# Minibinder variants against a PadR family transcriptional regulator

The target is a PadR family transcriptional regulator from a Nitrososphaerota archaeon.

Target sequence: MVISHRRRWMDPQSVPRGFLRFYVLSLLSRSPEAGYSIMRTIEETTDGAWRPGPGTVYPLLRGMVDESLVRPKDSAGREGSVAYSITEKGKKALEEMQQGLLSAVRRERAMIRMFADLLPANVFAQLFVRRHRDTFEILQQKVPGISPAERESSLKQLRILLESQLESIDSQLSPKDRRAR

Starting binder sequence: GGSEYMDVIDAILDSFIIFALGLDNDMYEWVSFLINQVRSKIKDPEYLEIFEELLDEFDEEVDKIKPGEEEDAELFSALLKFVKKLFEKFGKLS

The predicted pose of the binder on its target:
């Protein structure tokens, strides 16, 4: 049994605290929430992949109170639980975080390039197909929430992209496979 | 077999994407998150044994990293070596 690395790396409640802080601020910008409701929402939204417990969420909330990003309310939660609401400083911080995320696309592309170099090309292709299917399914769930005008624009842009990608794939397939269309 | 391999690859890519968001600037916390996500996808004892051997090698490499300006870059480099070896060894099993 290897003991040395268990203490340094292995923490079952480990979550990315910067992203968790951003997500919690985003939730509280929509409505006040108690800590237990925040924990439940995270678990449900991630389908169990992230299960931050009280030992992670409440210190995070306390830190945000100390920074004046959120404020505890008297008895806004159910039966004596403490709910938190976002402050004006918290809304400004959230907006700044959101602006930072607009630049994340370039960093994401760089990380995916490095990641692809760690895999055989055929394995990366399998990963791409798997993730494209999953991401497209998530998009389909969001489509009803887009305004009709913006929905049409977004879907047309996506259609143009997919038609271009299909044409590129067809140019690489044998003539037999192309006719299967 | 191949499902566990792909699940691990997915978990590592997800962790890299989260890092790319730029919201997390503690490299050690992010590495810990990645390692725990990988561990959570491993159920086969043979894959687990390989994971733990590679984690021991990684931990030994991290122990050699000196505090300072190059610390984060050296940690990231060590992590890439760990991930590459993990993919290679898991790929041979799958």
């Amino acid at each position: 049994m290897v003991i040395s690395h268990r203490r340094r790396w292995m923490d079952p409640q480990s979550v990315p605290r910067g992203f968790l802080r951003f997500y919690v601020l985003s939730l509280l910008s929509r409505s006040p929430e108690a800590g237990y409701s925040i924990m439940r929402t995270i678990e449900e939204t991630t389908d169990g992949a992230w299960r931050p417990g009280p030992g992670t969420v409440y210190p995070l909330l306390r830190g945000m109170v100390d920074e004046s990003l959120v404020r505890p309310k008297d008895s806004a939660g159910r039966e004596g639980s403490v709910a938190y609401s976002i402050t004006e400083k918290g809304k400004k911080a959230l907006e700044e975080m959101q602006q930072g995320l607009l630049s994340a696309v370039r960093r994401e592309r760089a990380m995916i390039r490095m990641f692809a170099d760690l895999l055989p090309a055929n394995v990366f292709a399998q990963l791409f197909v798997r993730r494209h299917r999953d991401t497209f399914e998530i998009l389909q769930q969001k489509v009803p929430g887009i305004s009709p005008a913006e929905r049409e624009s977004s879907l047309k842009q996506l259609r143009i992209l997919l038609e271009s990608q299909l044409e590129s794939i067809d140019s690489q397939l044998s003539p037999k496979d192309r006719r299967a269309r | 077999g191949g499902s566990e391999y792909m699940d691990v690859i997915d978990a590592i890519l997800d962790s890299f994407i989260i890092f790319a968001l730029g919201l997390d600037n503690d490299m050690y916390e992010w590495v810990s998150f990645l390692i725990n996500q990988v561990r959570s996808k491993i159920k086969d004892p043979e894959y687990l044994e390989i994971f733990e051997e590679l984690l021991d090698e990684f931990d030994e490499e991290v122990d050699k990293i000196k505090p300072g300006e190059e610390e984060d870059a050296e940690l990231f480099s060590a992590l890439l070596k760990f991930v590459k070896k993990l993919f290679e060894k898991f790929g041979k099993l799958s």

All structures and binding effects are computed rather than measured, and may be mistaken.

1. Changing binder glutamine 37 to leucine and aspartate 56 to threonine leaves the predicted stability of the complex about the same. Position 37, in helix 2, only grazes target Ala49 with either side chain, and position 56, in helix 3, makes no steady contact. The starting design remains the baseline.

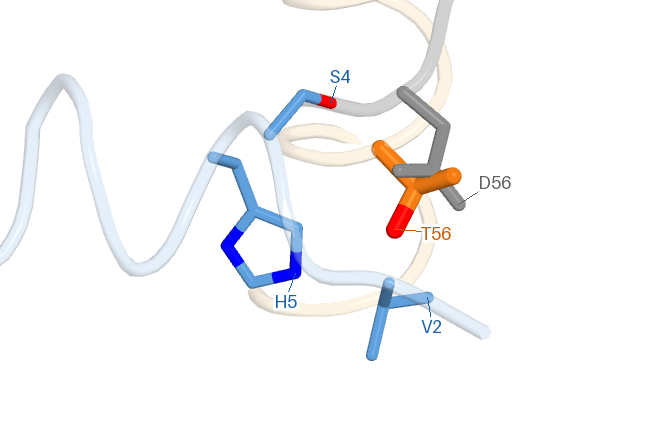
Aspartate 56 to threonine with target Val2, Ser4 and His5; in all close-ups the old side chain is gray, the new one orange and the target's residues blue. Here and below, any dashes link polar atoms that lie close in one sampled model; the text follows the consensus of the predictions, so the two can differ.

2. With methionine 6 changed to leucine and glutamate 29 to tryptophan, the binder's hold is predicted to loosen. In helix 1, Leu6 loses methionine's packing against target Gln126 and Leu127. Trp29 reaches target Ser14, Val15 and Pro16 but forfeits a salt bridge to Arg17. Either loss could be responsible, and the baseline stands.

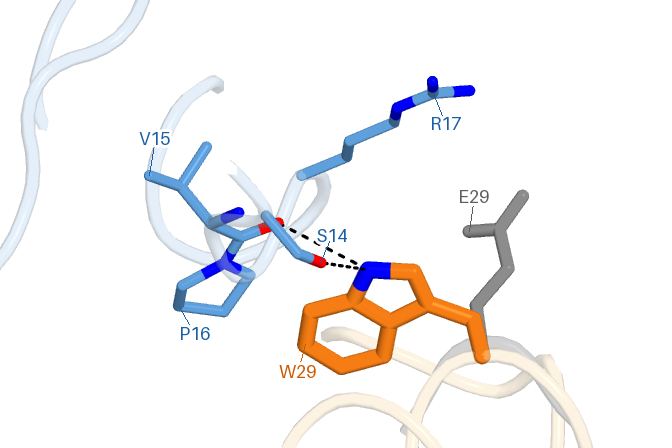
Glutamate 29 to tryptophan with target Ser14, Val15, Pro16 and Arg17.

3. On changing leucine 21 to isoleucine, glutamate 29 to aspartate, aspartate 56 to glutamate and phenylalanine 58 to serine, much predicted affinity is lost. Ile21 no longer meets target Phe19, and the shorter Asp29 trades the salt bridge for a hydrogen bond to target Ser14. Ser58 still touches target Trp9, though with far less nonpolar surface to offer. Glu56 makes no steady contact. None is kept.

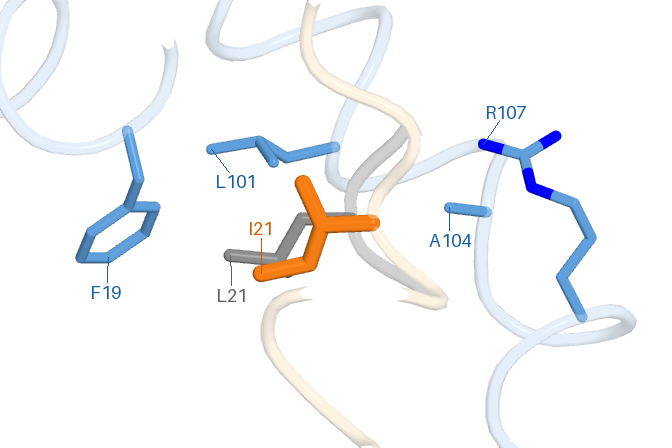
Leucine 21 to isoleucine with target Phe19, Leu101, Ala104 and Arg107.

4. Changing leucine 21 to glutamine, asparagine 25 to aspartate and phenylalanine 33 to valine is predicted to stabilize the complex. At the end of helix 1, Gln21 keeps leucine's packing on target Phe19 and Leu101, and its amide adds a hydrogen bond to Glu108, a plausible source of the gain. Val33 lies against target residues 14 to 16 but gives up Trp50, while Asp25 has no steady partner. This variant becomes the baseline.

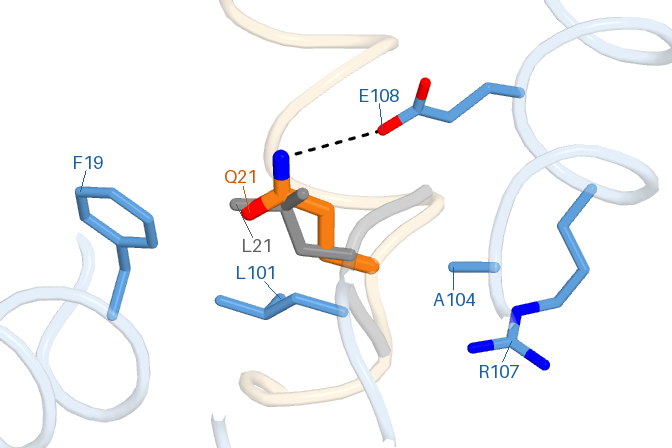
Leucine 21 to glutamine with target Phe19, Leu101, Ala104, Arg107 and Glu108.

5. With isoleucine 17 changed to phenylalanine, glutamate 29 to serine, asparagine 36 to glycine and aspartate 56 to leucine, the modelled hold loosens sharply. Phe17 gains packing on target Glu108 and Ile112, but the other three make no steady contact. Helix 2 thus loses its salt bridge to target Arg17 and its Asn36 hydrogen bonds to the backbone of target Trp9 and Asp11, which probably outweighs the gain. The baseline is retained.

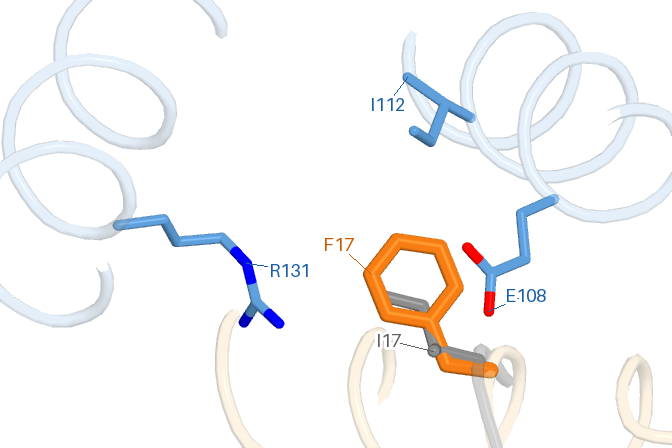
Isoleucine 17 to phenylalanine with target Glu108, Ile112 and Arg131.

6. After changing aspartate 14 to glutamate, alanine 20 to isoleucine and isoleucine 35 to valine, predicted affinity falls steeply. Glu14 loses the salt bridge to target Arg131. Ile20 meets target Arg107, Glu108 and Met111 as alanine does, but its branched bulk may crowd the site, since neighboring contacts along helix 1 shift. Val35 still touches target Trp9. The changes are dropped.

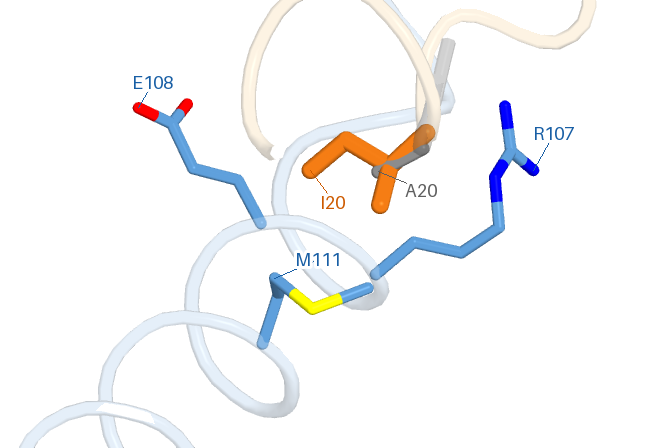
Alanine 20 to isoleucine with target Arg107, Glu108 and Met111.

7. Changing phenylalanine 16 to methionine and serine 32 to arginine gives a complex predicted to be more stable. The flexible Met16 spans target Met111 and Phe115, where phenylalanine packs only on the latter. Arg32 exchanges serine's hydrogen bonds for packing against target Trp9, a role suited to its long side chain. Their shares cannot be separated, and both enter the baseline.

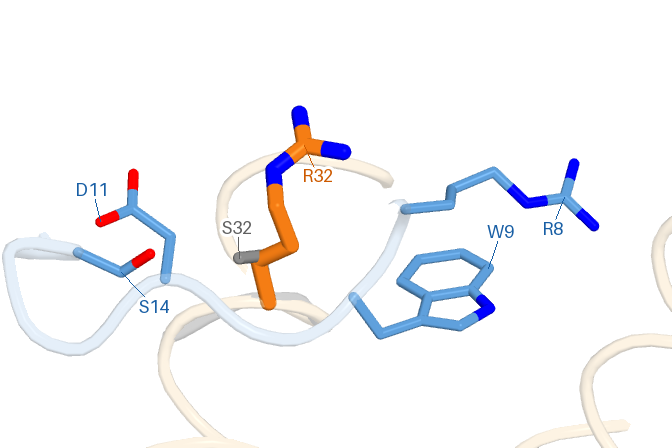
Serine 32 to arginine with target Arg8, Trp9, Asp11 and Ser14.

8. With isoleucine 9 changed to proline, glycine 22 to phenylalanine and arginine 32 to leucine, the hold is expected to weaken. Pro9 loses target Phe115 and Leu127 and may distort helix 1. In the following loop, binder Phe22 settles against target Gly18, Phe19, Phe22 and Leu101, partly displacing binder Leu23. Leu32 keeps contact with target Trp9 and adds Asp11 and Ser14. The baseline stays.

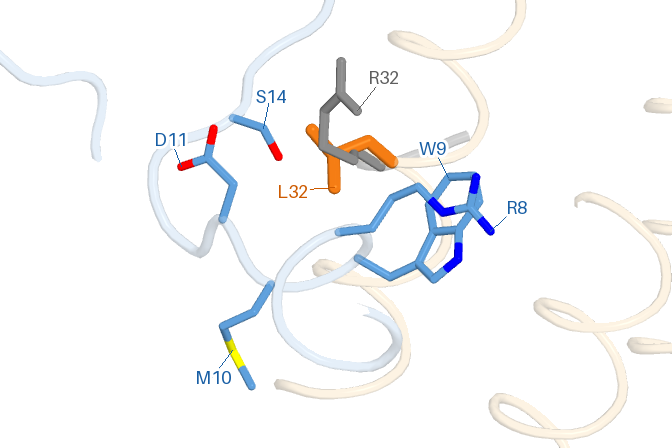
Arginine 32 to leucine with target Arg8, Trp9, Met10, Asp11 and Ser14.

9. As a result of changing isoleucine 9 to proline and aspartate 10 to serine, predicted affinity is lost. Pro9 again keeps only target Leu119 from isoleucine's hydrophobic patch. Ser10 gives up salt bridges to target Arg130 and Arg131, although it also removes a negative charge near Asp134. Neither is adopted.

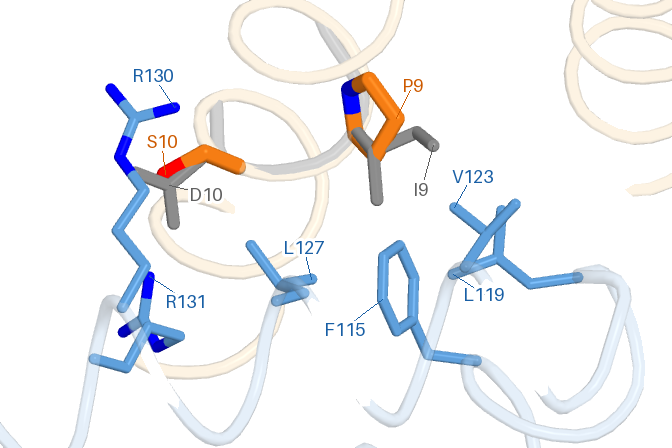
Isoleucine 9 to proline and aspartate 10 to serine with target Phe115, Leu119, Leu127, Arg130 and Arg131.

10. Changing isoleucine 9 to proline, glycine 22 to phenylalanine and leucine 23 to proline leaves computed stability essentially unchanged. Binder Phe22 takes over the largely aromatic site that Leu23 fills in the baseline, and Pro23 rests on target Arg107. Pro9 barely reaches its hydrophobic patch, so a better loop may be offsetting a poorer helix. The baseline is not replaced.

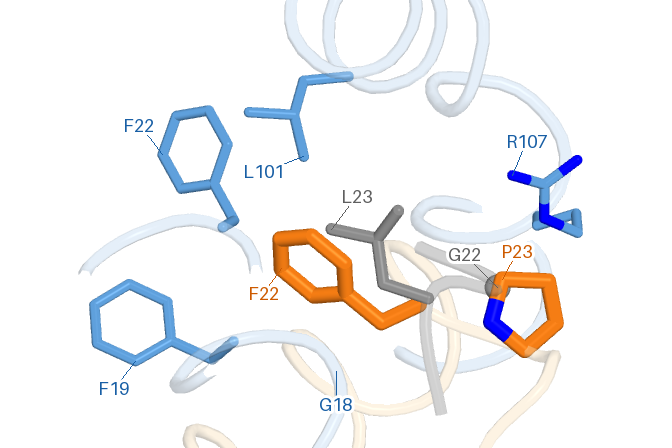
Leucine 23 to proline and glycine 22 to phenylalanine, with the old binder laid onto the new pose, beside target Gly18, Phe19, Phe22, Leu101 and Arg107.

11. With tyrosine 5 changed to serine, aspartate 24 and aspartate 56 to asparagine, and phenylalanine 87 to leucine, the predicted hold slackens. Ser5 loses target Val123. Asn24 loses the hydrogen bonds to the backbone of target residues 17 to 19, which probably prefer a charged acceptor in this loop arrangement. Asn56 stays peripheral, and Leu87 in helix 4 keeps phenylalanine's partners. None is carried forward.

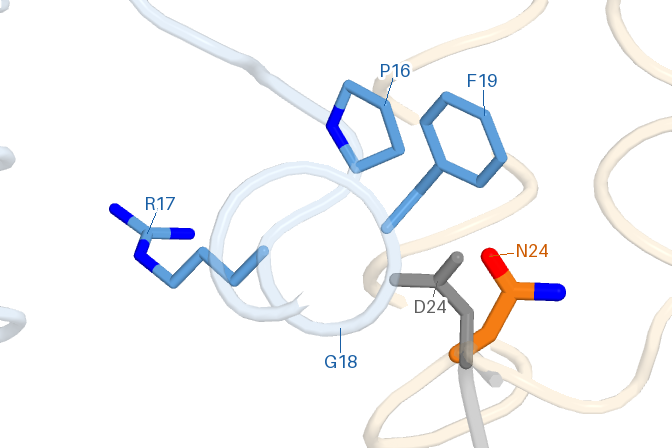
Aspartate 24 to asparagine with target Pro16, Arg17, Gly18 and Phe19.

12. On changing leucine 13 to glutamine, methionine 16 to phenylalanine and arginine 32 to serine, modelled affinity declines. Gln13 keeps leucine's contacts but sets a polar amide against target Phe115. The other two changes undo variant 7: Phe16 packs only on target Met111, and Ser32 returns to hydrogen bonding. The baseline holds.

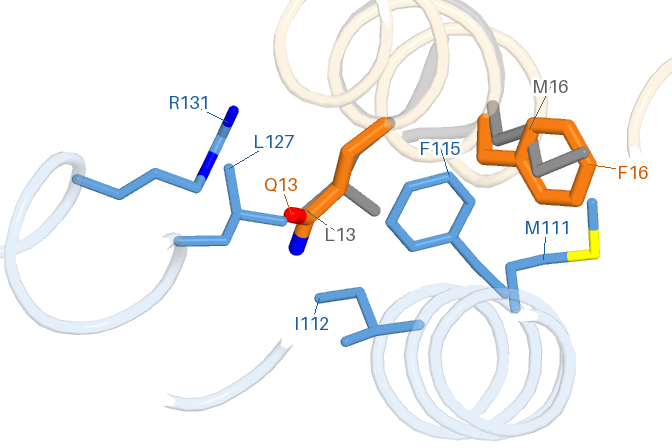
Leucine 13 to glutamine and methionine 16 to phenylalanine with target Met111, Ile112, Phe115, Leu127 and Arg131.

13. Changing aspartate 10 to serine, phenylalanine 19 to lysine, glycine 22 to phenylalanine and leucine 23 to proline is predicted to stabilize the complex. The loop rearranges as in variant 10, now with Ile9 intact, and binder Asp25 bonds to the backbone of target Gly18 while Asp24 leaves target Pro16. Ser10 replaces its salt bridges with a hydrogen bond to target Arg131, and Lys19 packs on target Met111. The loop is a plausible contributor, though not isolated. All four changes join the baseline.

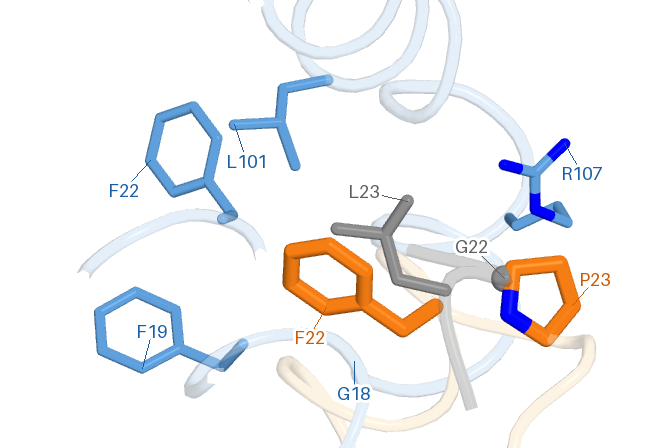
Leucine 23 to proline and glycine 22 to phenylalanine, with the old binder overlaid on the new pose, beside target Gly18, Phe19, Phe22, Leu101 and Arg107.

14. With leucine 13 changed to tryptophan, arginine 32 to aspartate, valine 33 to phenylalanine and aspartate 72 to proline, the hold is predicted to loosen. Trp13 adds contacts with target Ile112, Phe124 and Leu127, but Asp32 brings a like charge close to target Asp11. Phe33 trades target Ser14 and Val15 for Trp50. Pro72 makes no steady contact but could disturb helix 4. The baseline is kept.

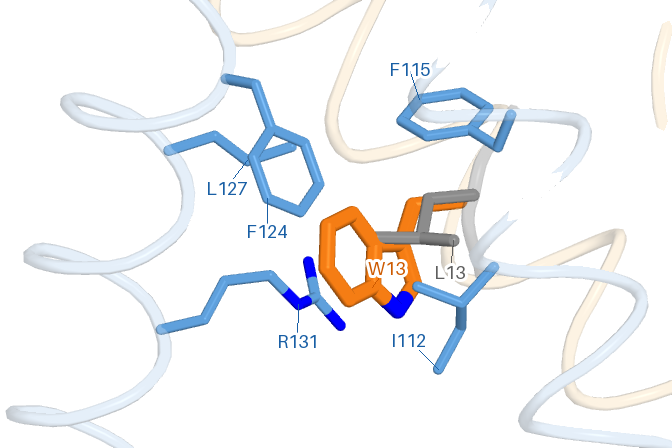
Leucine 13 to tryptophan with target Ile112, Phe115, Phe124, Leu127 and Arg131.

15. After changing glutamine 21 to leucine, arginine 32 to serine and valine 33 to phenylalanine, predicted affinity drops. All three restore starting residues. Leu21 cannot hydrogen-bond to target Glu108, Ser32 bonds to target Trp9 and Ser14 instead of the Arg8 backbone, and Phe33 again shifts toward target Trp50. The reversions are not kept.

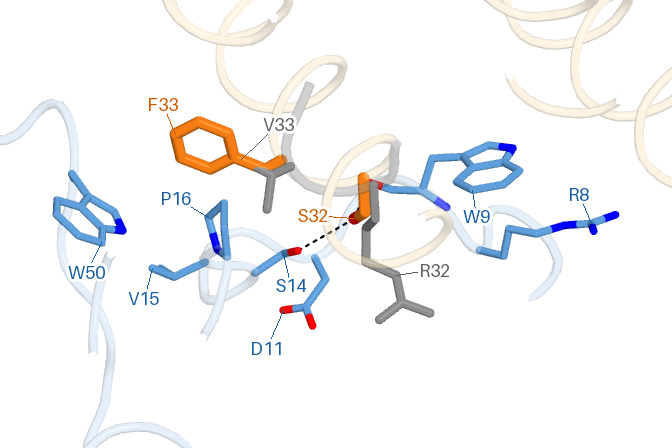
Arginine 32 to serine and valine 33 to phenylalanine with target Trp9, Ser14, Val15, Pro16 and Trp50.

16. Changing phenylalanine 22 to leucine, glutamate 52 to aspartate and phenylalanine 58 to glycine strongly destabilizes the modelled complex. Binder Leu22 loses contact with target Phe22, whereas Asp52 preserves the salt bridge to target Arg6. Gly58 abandons target Trp9 and may weaken helix 3. As in variant 3, a large loss accompanies removal of this ring. The baseline stands.

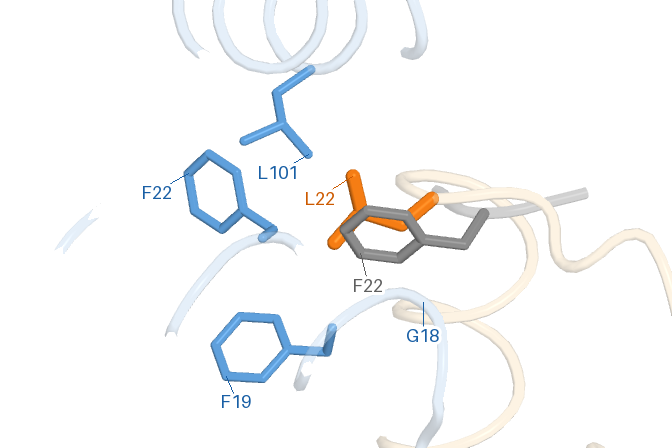
Phenylalanine 22 to leucine with target Gly18, Phe19, Phe22 and Leu101.

The best design is variant 13, predicted to bind far better than the start, with a confidently modelled interface.

Final binder sequence: GGSEYMDVISAILDSMIIKAQFPDDDMYEWVRVLINQVRSKIKDPEYLEIFEELLDEFDEEVDKIKPGEEEDAELFSALLKFVKKLFEKFGKLS

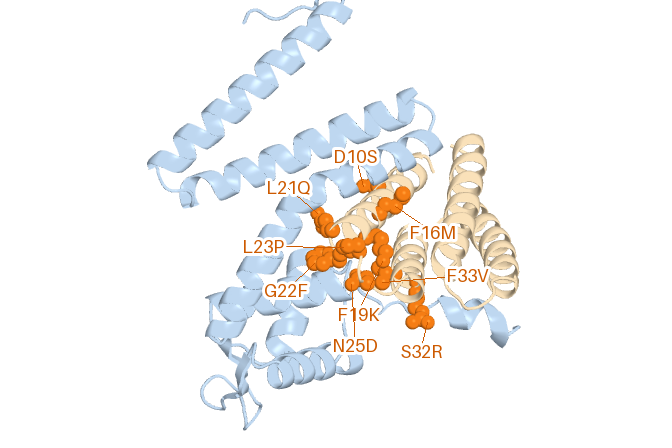
The whole final complex, with the target pale blue, the binder pale orange and side chains that differ from the start as orange spheres.

The predictions favor a binder that covers three hydrophobic sites. Target Met111, Phe115 and Leu127 take nonpolar side chains at binder Ile9, Leu13 and Met16, with a small Ala20 nearby. Target Phe19, Phe22 and Leu101 take an aromatic ring at binder position 22, followed by proline. Target Trp9 is enclosed by helices 2 and 3, including Tyr28, Arg32, Ile35 and Phe58, with a compact Val33 against the adjoining target loop.

Around these sites, the models favor amides at binder positions 21 and 36 for target Glu108 and the backbone near Trp9, and acids at 14, 52, 59 and 63 for target arginines. They disfavor variants with proline at 9, bulk at 20, an acid at 32, or serine or glycine at 58. Because every variant combines changes, these preferences for individual positions remain inferences.